Client: Which surface of the target does this minibinder cover? The target is the BRCT domain of DNA ligase from Vesicomyosocius okutanii subsp. Calyptogena okutanii.

Target sequence: DKRIVFTGKMNCPRNEMKKHAKLVGIKVSTTISTKIDYLVIGSRVGQKKIQNAEKLGVVVMTEADYLSKITM

Starting binder: MAEELRREGDRLAAEIMRLANGMLARPGLARRDRIFLDFVKFWTRHVRRKIREDAATDPENAKRGIRNFRIVVRTLRRLARRLARQ

Co-folded model of the target and the binder:
Amino acid sequence: DKRIVFTGKMNCPRNEMKKHAKLVGIKVSTTISTKIDYLVIGSRVGQKKIQNAEKLGVVVMTEADYLSKITM
Amino acid sequence: MAEELRREGDRLAAEIMRLANGMLARPGLARRDRIFLDFVKFWTRHVRRKIREDAATDPENAKRGIRNFRIVVRTLRRLARRLARQ
């Protein structure tokens, strides 16, 4: 199963994104770690957070990327 | 400026709805495509509302929403073409 963290100011409420992710079998976490597959970012996400996620092998993407690549 | 962002958001949301509804009307649509398209419509309604709210007070976030809408339009056009070949 895919594991995802949602962070930053999003255009769709994060709670709704999380609810849908759970419906389709995606595990939602609040902590970025090596166990996380994707970090879905909104605005106001610090560059250090992004770089740290990438160091851990986490793929960073937008809301649209998430919809297009993960839920389709 | 703000009104321009709102109009563009509305235009893109309408295009997303048109594409999604067109595909949802197809007989024999796979369950996973139906789930995806239903969520895209839901997501689009929220994002359109957020773009309109942010257009004056947080135009950069409104612009992010518009960019996300453009990606989704492209994705839906690709899916529509794939379904048309079946």
């Amino acid at each position: 199963d895919k594991r995802i963290v949602f962070t930053g100011k999003m255009n769709c409420p994060r709670n709704e994104m999380k609810k849908h992710a759970k419906l389709v079998g995606i595990k939602v976490s609040t902590t970025i770690s090596t166990k996380i597959d994707y970090l879905v970012i909104g605005s106001r996400v610090g560059q250090k957070k992004i770089q740290n996620a990438e160091k851990l092998g986490v793929v960073v993407m937008t809301e649209a990327d998430y919809l297009s690549k993960i839920t389709m | 400026m703000a009104e321009e962002l709102r109009r563009e958001g509305d235009r893109l949301a309408a295009e997303i709805m048109r594409l999604a509804n067109g595909m949802l009307a197809r007989p024999g649509l796979a369950r996973r495509d139906r789930i995806f398209l239903d969520f895209v419509k839901f997501w689009t309604r929220h994002v359109r509302r957020k773009i309109r709210e942010d257009a004056a007070t947080d135009p950069e976030n409104a612009k992010r929403g518009i960019r996300n809408f453009r990606i989704v339009v492209r994705t839906l056009r690709r899916l529509a073409r794939r379904l048309a070949r079946q």

Consultant: It covers the target helices carrying His20 and Leu67, along with the loops around Asn11 and Ser43, using its own second and third helices. The structures and all effects on binding are computed, not measured.

Client: Each step makes replacements in the working design, the best binder so far. Is the F39Y variant predicted to bind less or more avidly than the start?

Consultant: Less avidly. The binder's Phe39, in helix 2, lies against target Met17, His20 and Leu67, and tyrosine loses Met17. Its added hydroxyl probably suits this largely nonpolar patch poorly.

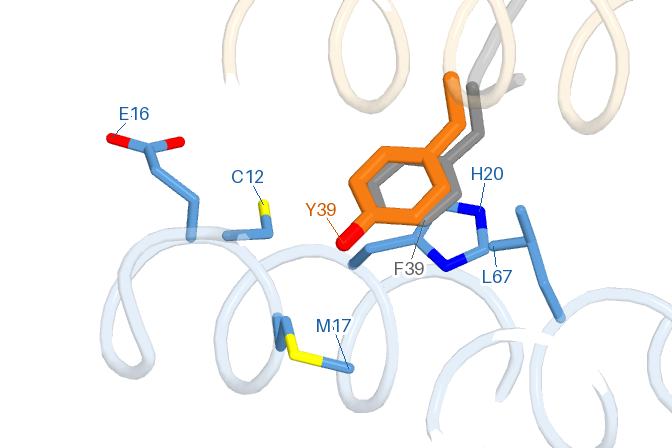
F39Y, with the old side chain gray, the new one orange, and target residues including Met17, His20 and Leu67 blue. The close-ups each come from a single predicted structure, whose polar contacts are dashed; a bond that most other predictions lack is treated as absent in the text.

Client: Is H46Q predicted to strengthen or weaken binding?

Consultant: To strengthen it, so it enters the working design. Both side chains reach from helix 2 to target Cys12 and Pro13, so the local contacts don't explain the gain. A flexible amide may fit this loop more easily than a ring.

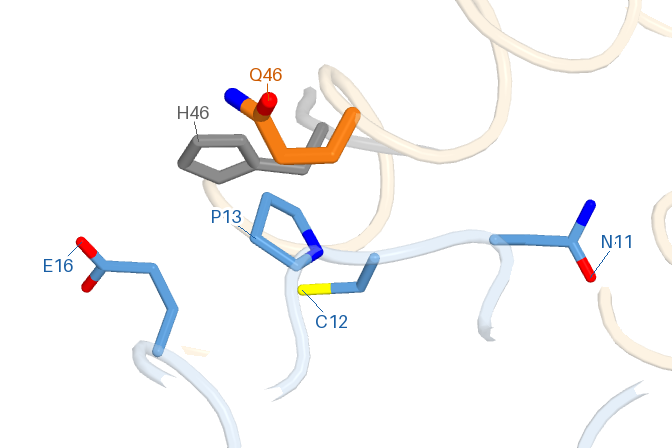
H46Q beside target Asn11, Cys12, Pro13 and Glu16.

Client: Would N68L strengthen the binder's grip?

Consultant: No, the predicted grip is far weaker. The binder's Asn68, in helix 3, hydrogen-bonds to target Thr62 and rests on Ala64. The variant cannot be placed reliably, so I can only infer that a branched, greasy side chain is unwelcome at this partly polar site.

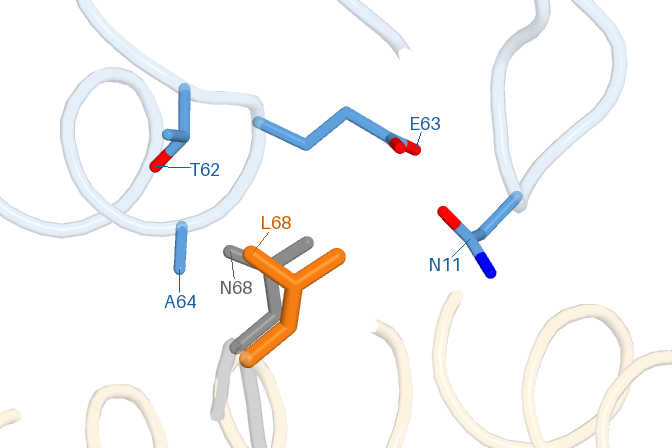
N68L near target Thr62, Glu63 and Ala64.

Client: Should I35Q with N68T bind less or more avidly than the working design?

Consultant: Far less avidly, by prediction. In helix 2, Ile35 grazes target His20, Leu23 and Val24, while glutamine grazes only His20. The binder's Thr68 keeps target Ala64 but lacks the hydrogen bond to Thr62. Threonine's branching is often awkward in helices, though either replacement could be responsible.

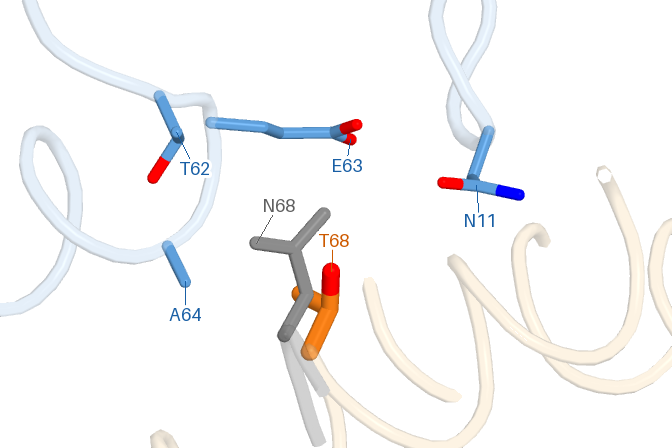
N68T with target Asn11, Thr62 and Ala64.

Client: Are F39L and K50R together expected to strengthen or weaken binding?

Consultant: Neither; predicted binding stays about the same, and neither is kept. Both lie in helix 2. The binder shifts, with Leu39 gaining target Cys12 and losing Leu67. Its Lys50 touches target Asn11 near the similarly charged Lys9, whereas arginine finds no lasting partner. New contacts around target Lys19 and Leu23 may offset the losses.

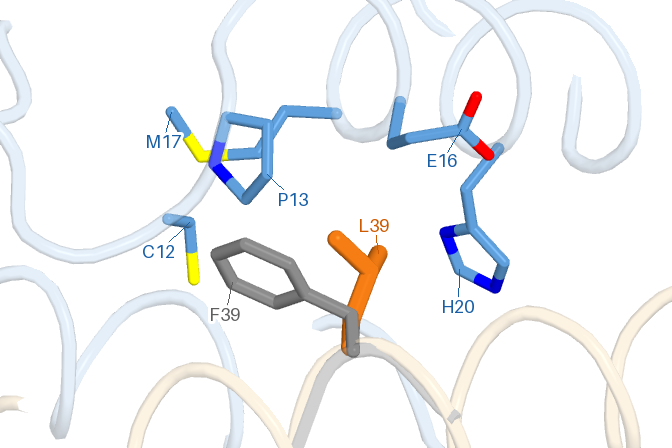
F39L, with the old binder laid onto the new pose, by target Cys12, Glu16, Met17 and His20.

Client: Would R32K plus N68S tighten the grip?

Consultant: No, modelled binding stays roughly where it was, so the working design stands. In helix 2, lysine loses Arg32's faint contact with target Ile70. The binder's Ser68 only brushes target Ala64, without bonding to Thr62. That bond seems dispensable here, perhaps because helix 2 gains contacts with target Cys12 and Leu23.

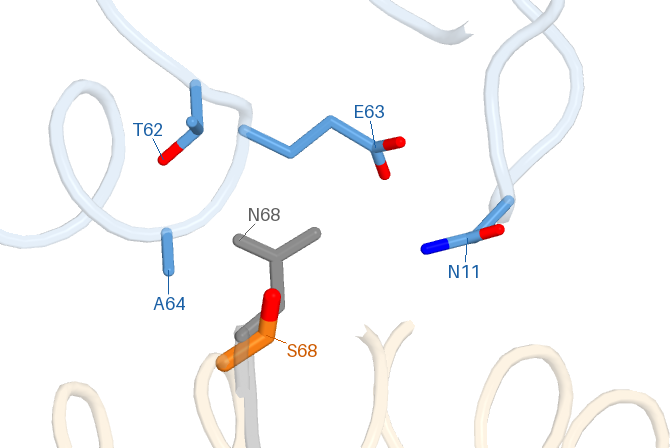
N68S alongside target Thr62, Glu63 and Ala64.

Client: Does I71F come out binding less or more avidly?

Consultant: Less avidly, in the prediction. Ile71, in binder helix 3, sits on target Ala64. Phenylalanine also reaches target Ser68, which loses its hydrogen bond with binder Thr75. The ring may crowd that polar pairing.

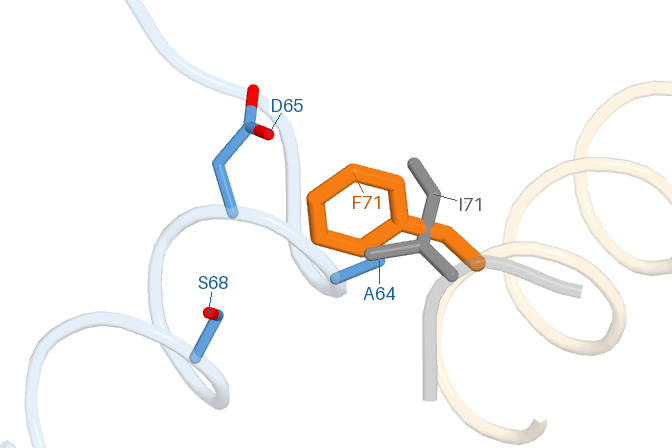
I71F facing target Ala64, Asp65 and Ser68.

Client: Is V47A predicted to strengthen or weaken binding?

Consultant: Neither, and valine stays. Both side chains touch target Asn11 from helix 2, which suggests that valine's extra bulk contributes little.

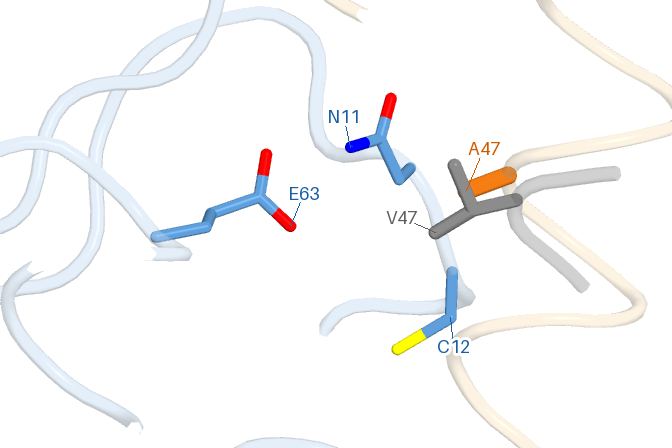
V47A next to target Asn11, Cys12 and Glu63.

Client: Would W43Y with N68L give a firmer hold?

Consultant: No, the computed hold is much weaker. Trp43, in binder helix 2, contacts target Cys12 and Leu67 and hydrogen-bonds to Glu63, and tyrosine preserves all of that. The binder's Leu68 meets target Asn11 and Ala64 but cannot bond to Thr62. Since N68L alone is already very damaging, this step says little about tyrosine.

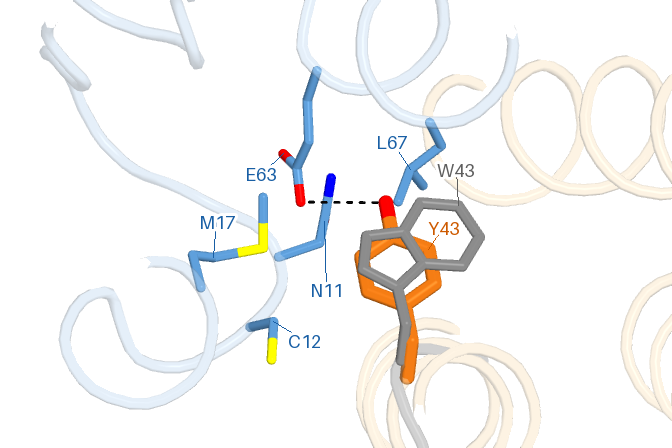
W43Y among target Cys12, Glu63 and Leu67.

Client: Is Q46F expected to bind less or more avidly?

Consultant: Less avidly. Phenylalanine retains glutamine's contacts with target Cys12 and Pro13 and adds Glu16, but a nonpolar ring may be a poor neighbour for that carboxylate. Glutamine now outperforms two different rings here.

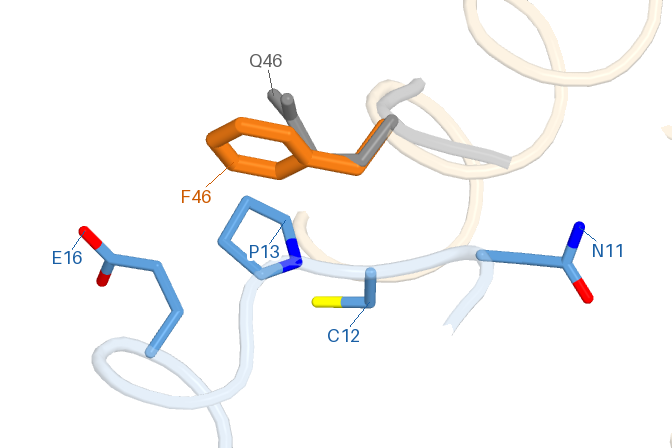
Q46F against target Cys12, Pro13 and Glu16.

Client: Do F39W and G65S together strengthen or weaken predicted binding?

Consultant: They weaken it greatly. The binder's Phe39 nestles among target Glu16, Met17, His20 and Leu67, and its Gly65, in helix 3, just reaches target Asn11. Either larger side chain might cause crowding, but the variant's placement is too uncertain to tell.

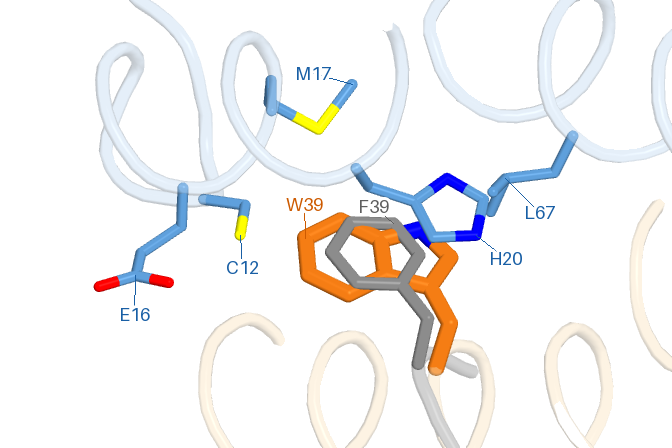
F39W with target Glu16, Met17, His20 and Leu67.

Client: Would K50Y plus R78A improve the grip?

Consultant: No, they are predicted to weaken it. Tyrosine keeps the contact with target Asn11 and removes the positive charge near Lys9, while alanine gives up Arg78's light touch on target Ser68 from helix 3. Relieving repulsion ought to help, so the contacts leave this loss unexplained.

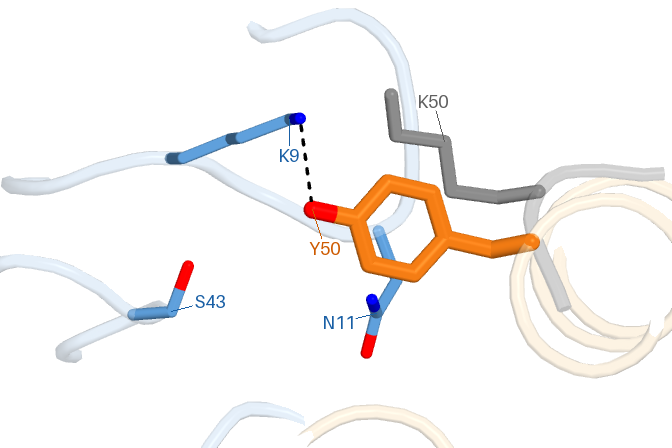
K50Y near target Lys9, Asn11 and Ser43.

Client: And K50F with R64T, less or more avid?

Consultant: Less avid, as modelled. The binder's Phe50 lies against target Lys9 as well as Asn11, without lysine's charge. In helix 3, Arg64 leans on target Ser43, while threonine has no stable contact. Lost reach may matter, but the two effects can't be separated.

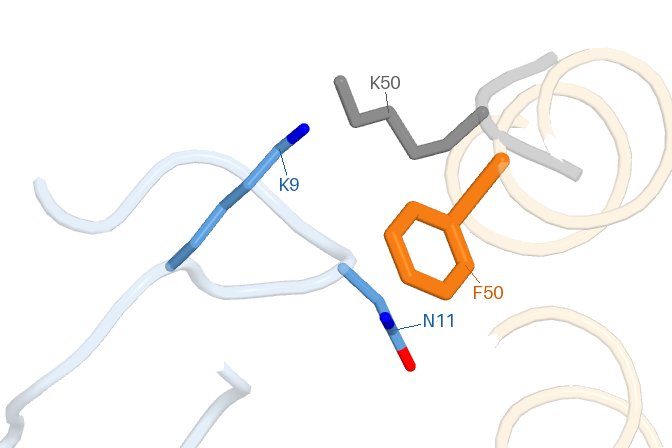
K50F beside target Lys9 and Asn11.

Client: Is I35R predicted to strengthen or weaken binding?

Consultant: Neither, so isoleucine remains. It skims target His20, Leu23 and Val24, and arginine skims the first two. This position is probably exposed enough to tolerate a charge.

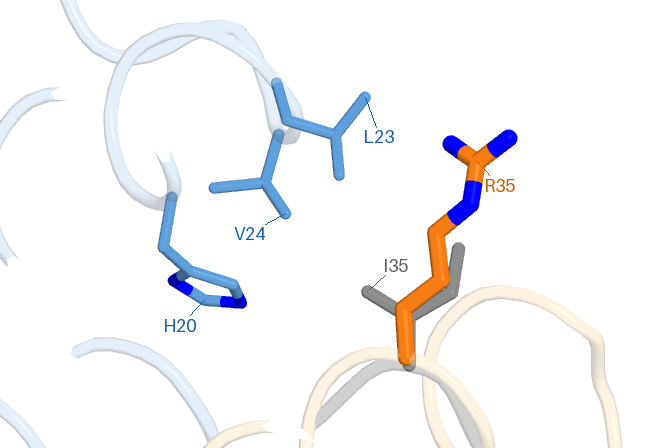
I35R by target His20, Leu23 and Val24.

Client: Would R64F strengthen how the binder grips the target?

Consultant: Yes, predicted binding strengthens, and the working design takes it. Where arginine contacts only target Ser43, phenylalanine spreads across Gly42, Ser43 and Thr62. A flat ring plausibly suits the accessible backbone around a glycine. Binder Asp54 also gains a salt bridge to target Lys9.

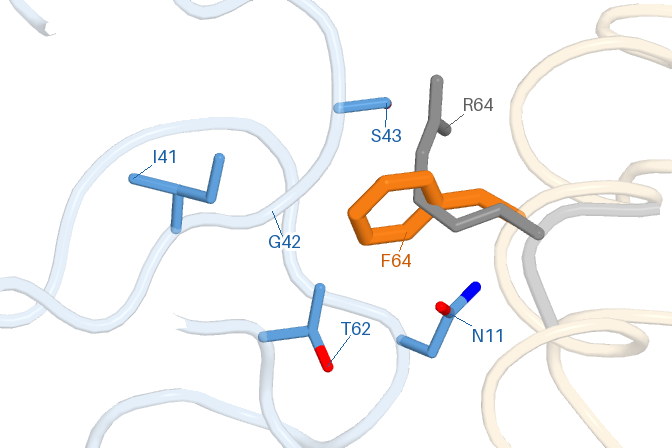
R64F with target Gly42, Ser43 and Thr62.

Client: Should M23L with F64R bind less or more avidly than that design?

Consultant: Less avidly, the prediction says. Binder position 23, in helix 1, has no lasting target contact with either side chain. The restored arginine touches target Gly42 and Ser43 and bonds to the Ile41 backbone, but loses Thr62. Given the previous step, removing the ring is the likelier cause.

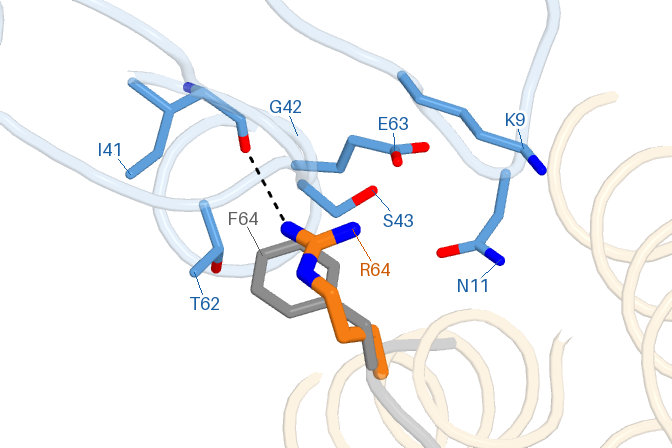
F64R near target Ile41, Gly42, Ser43 and Thr62.

Client: Are G65A and N68E together predicted to strengthen or weaken binding?

Consultant: To strengthen it, and both carry forward. The binder's Glu68 keeps asparagine's hydrogen bonds to target Thr62 and the Ala64 backbone, adding one to the Glu63 backbone. A target helix begins there, and its free backbone NH groups should welcome a carboxylate. Alanine loses glycine's backbone bond to target Asn11 but may steady helix 3, so neither replacement gets sole credit.

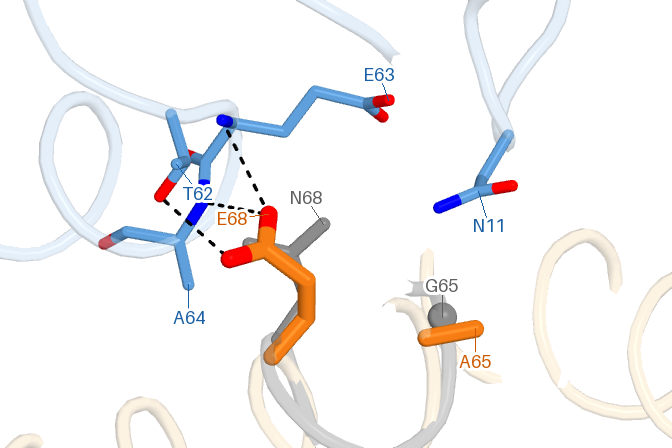
N68E and G65A with target Asn11, Thr62, Glu63 and Ala64.

Client: Would F36N with F64R strengthen the grip?

Consultant: Yes, computed binding is stronger, making this the working design. In helix 2, Phe36 rests on target Leu67, Ile70 and Thr71. Asparagine stays against Ile70 and hydrogen-bonds to its backbone and to target His20, as an amide can both donate and accept. Binder Arg32 also bonds to the target's Val24 backbone. Arg64 gives up the ring's contacts with target Gly42 and Thr62 and merely brushes Ser43, while binder Asp58 loses its salt bridges. Earlier steps favor Phe64, so F36N probably drives the gain, though it isn't tested alone.

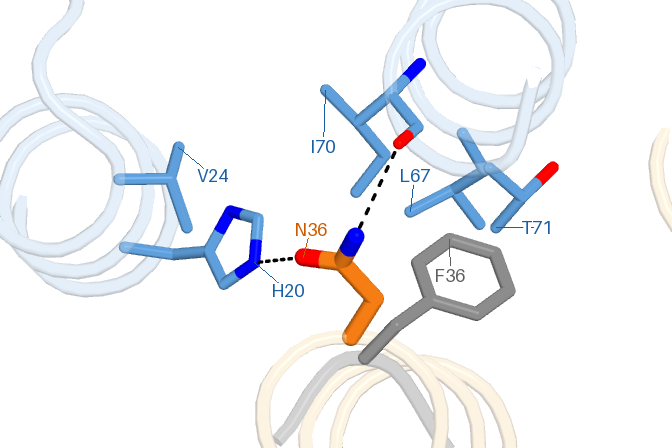
F36N among target His20, Leu67, Ile70 and Thr71.

Client: Is F39N with E68S expected to bind less or more avidly?

Consultant: Far less avidly. The binder's Asn39 hydrogen-bonds to target His20 but abandons Glu16, Met17 and Leu67. Serine loses glutamate's hydrogen bonds and hardly reaches target Ala64. Both helices lose contacts, and each may contribute to the drop.

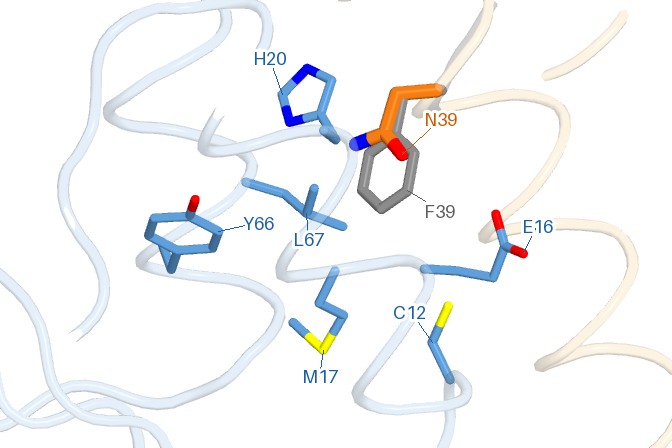
F39N facing target Glu16, Met17, His20 and Leu67.

Client: Which design is best overall?

Consultant: The one carrying F36N, H46Q, G65A and N68E, with arginine back at position 64. It is predicted to bind far better than the start, and its interface is modelled with confidence.

Final sequence: MAEELRREGDRLAAEIMRLANGMLARPGLARRDRINLDFVKFWTRQVRRKIREDAATDPENAKRAIREFRIVVRTLRRLARRLARQ

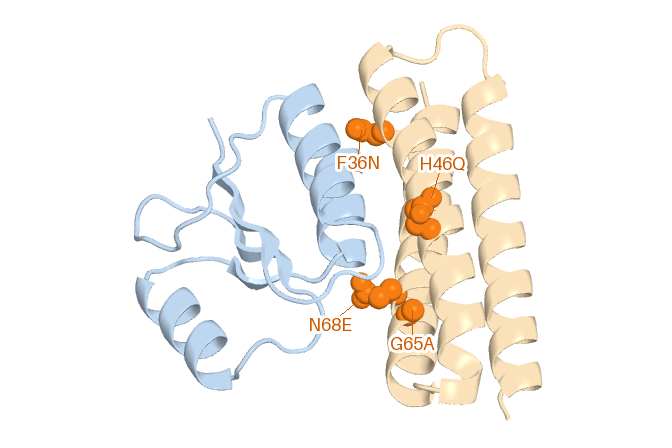
The final complex, with the target pale blue, the binder pale orange, and side chains that differ from the start as orange spheres.

Client: So what does this target want from a binder?

Consultant: The predictions favor an aromatic centre with polar partners around it. On binder helix 2, Phe39 covers target Met17, His20 and Leu67, while Trp43 spans target Cys12 and Leu67 and bonds to Glu63. Amides are favored on either side: Asn36 between target His20 and Ile70, and Gln46 against target Cys12 and Pro13.

On helix 3, they favor Glu68, accompanied by Ala65, capping the target helix that starts at Glu63. Binder Ile71 and Val72 cover target Ala64, and binder Thr75 bonds to target Ser68. Phenylalanine at binder position 64 helps as a single replacement, though it is untested with Asn36. Positions 35 and 47 appear more forgiving, accepting arginine and alanine respectively.

The predictions argue against leucine at binder position 68, tyrosine at 39, and phenylalanine at 46 or 71. Threonine at 68, tryptophan or asparagine at 39, and aromatic rings at 50 also look unfavorable, but that evidence comes only from paired replacements.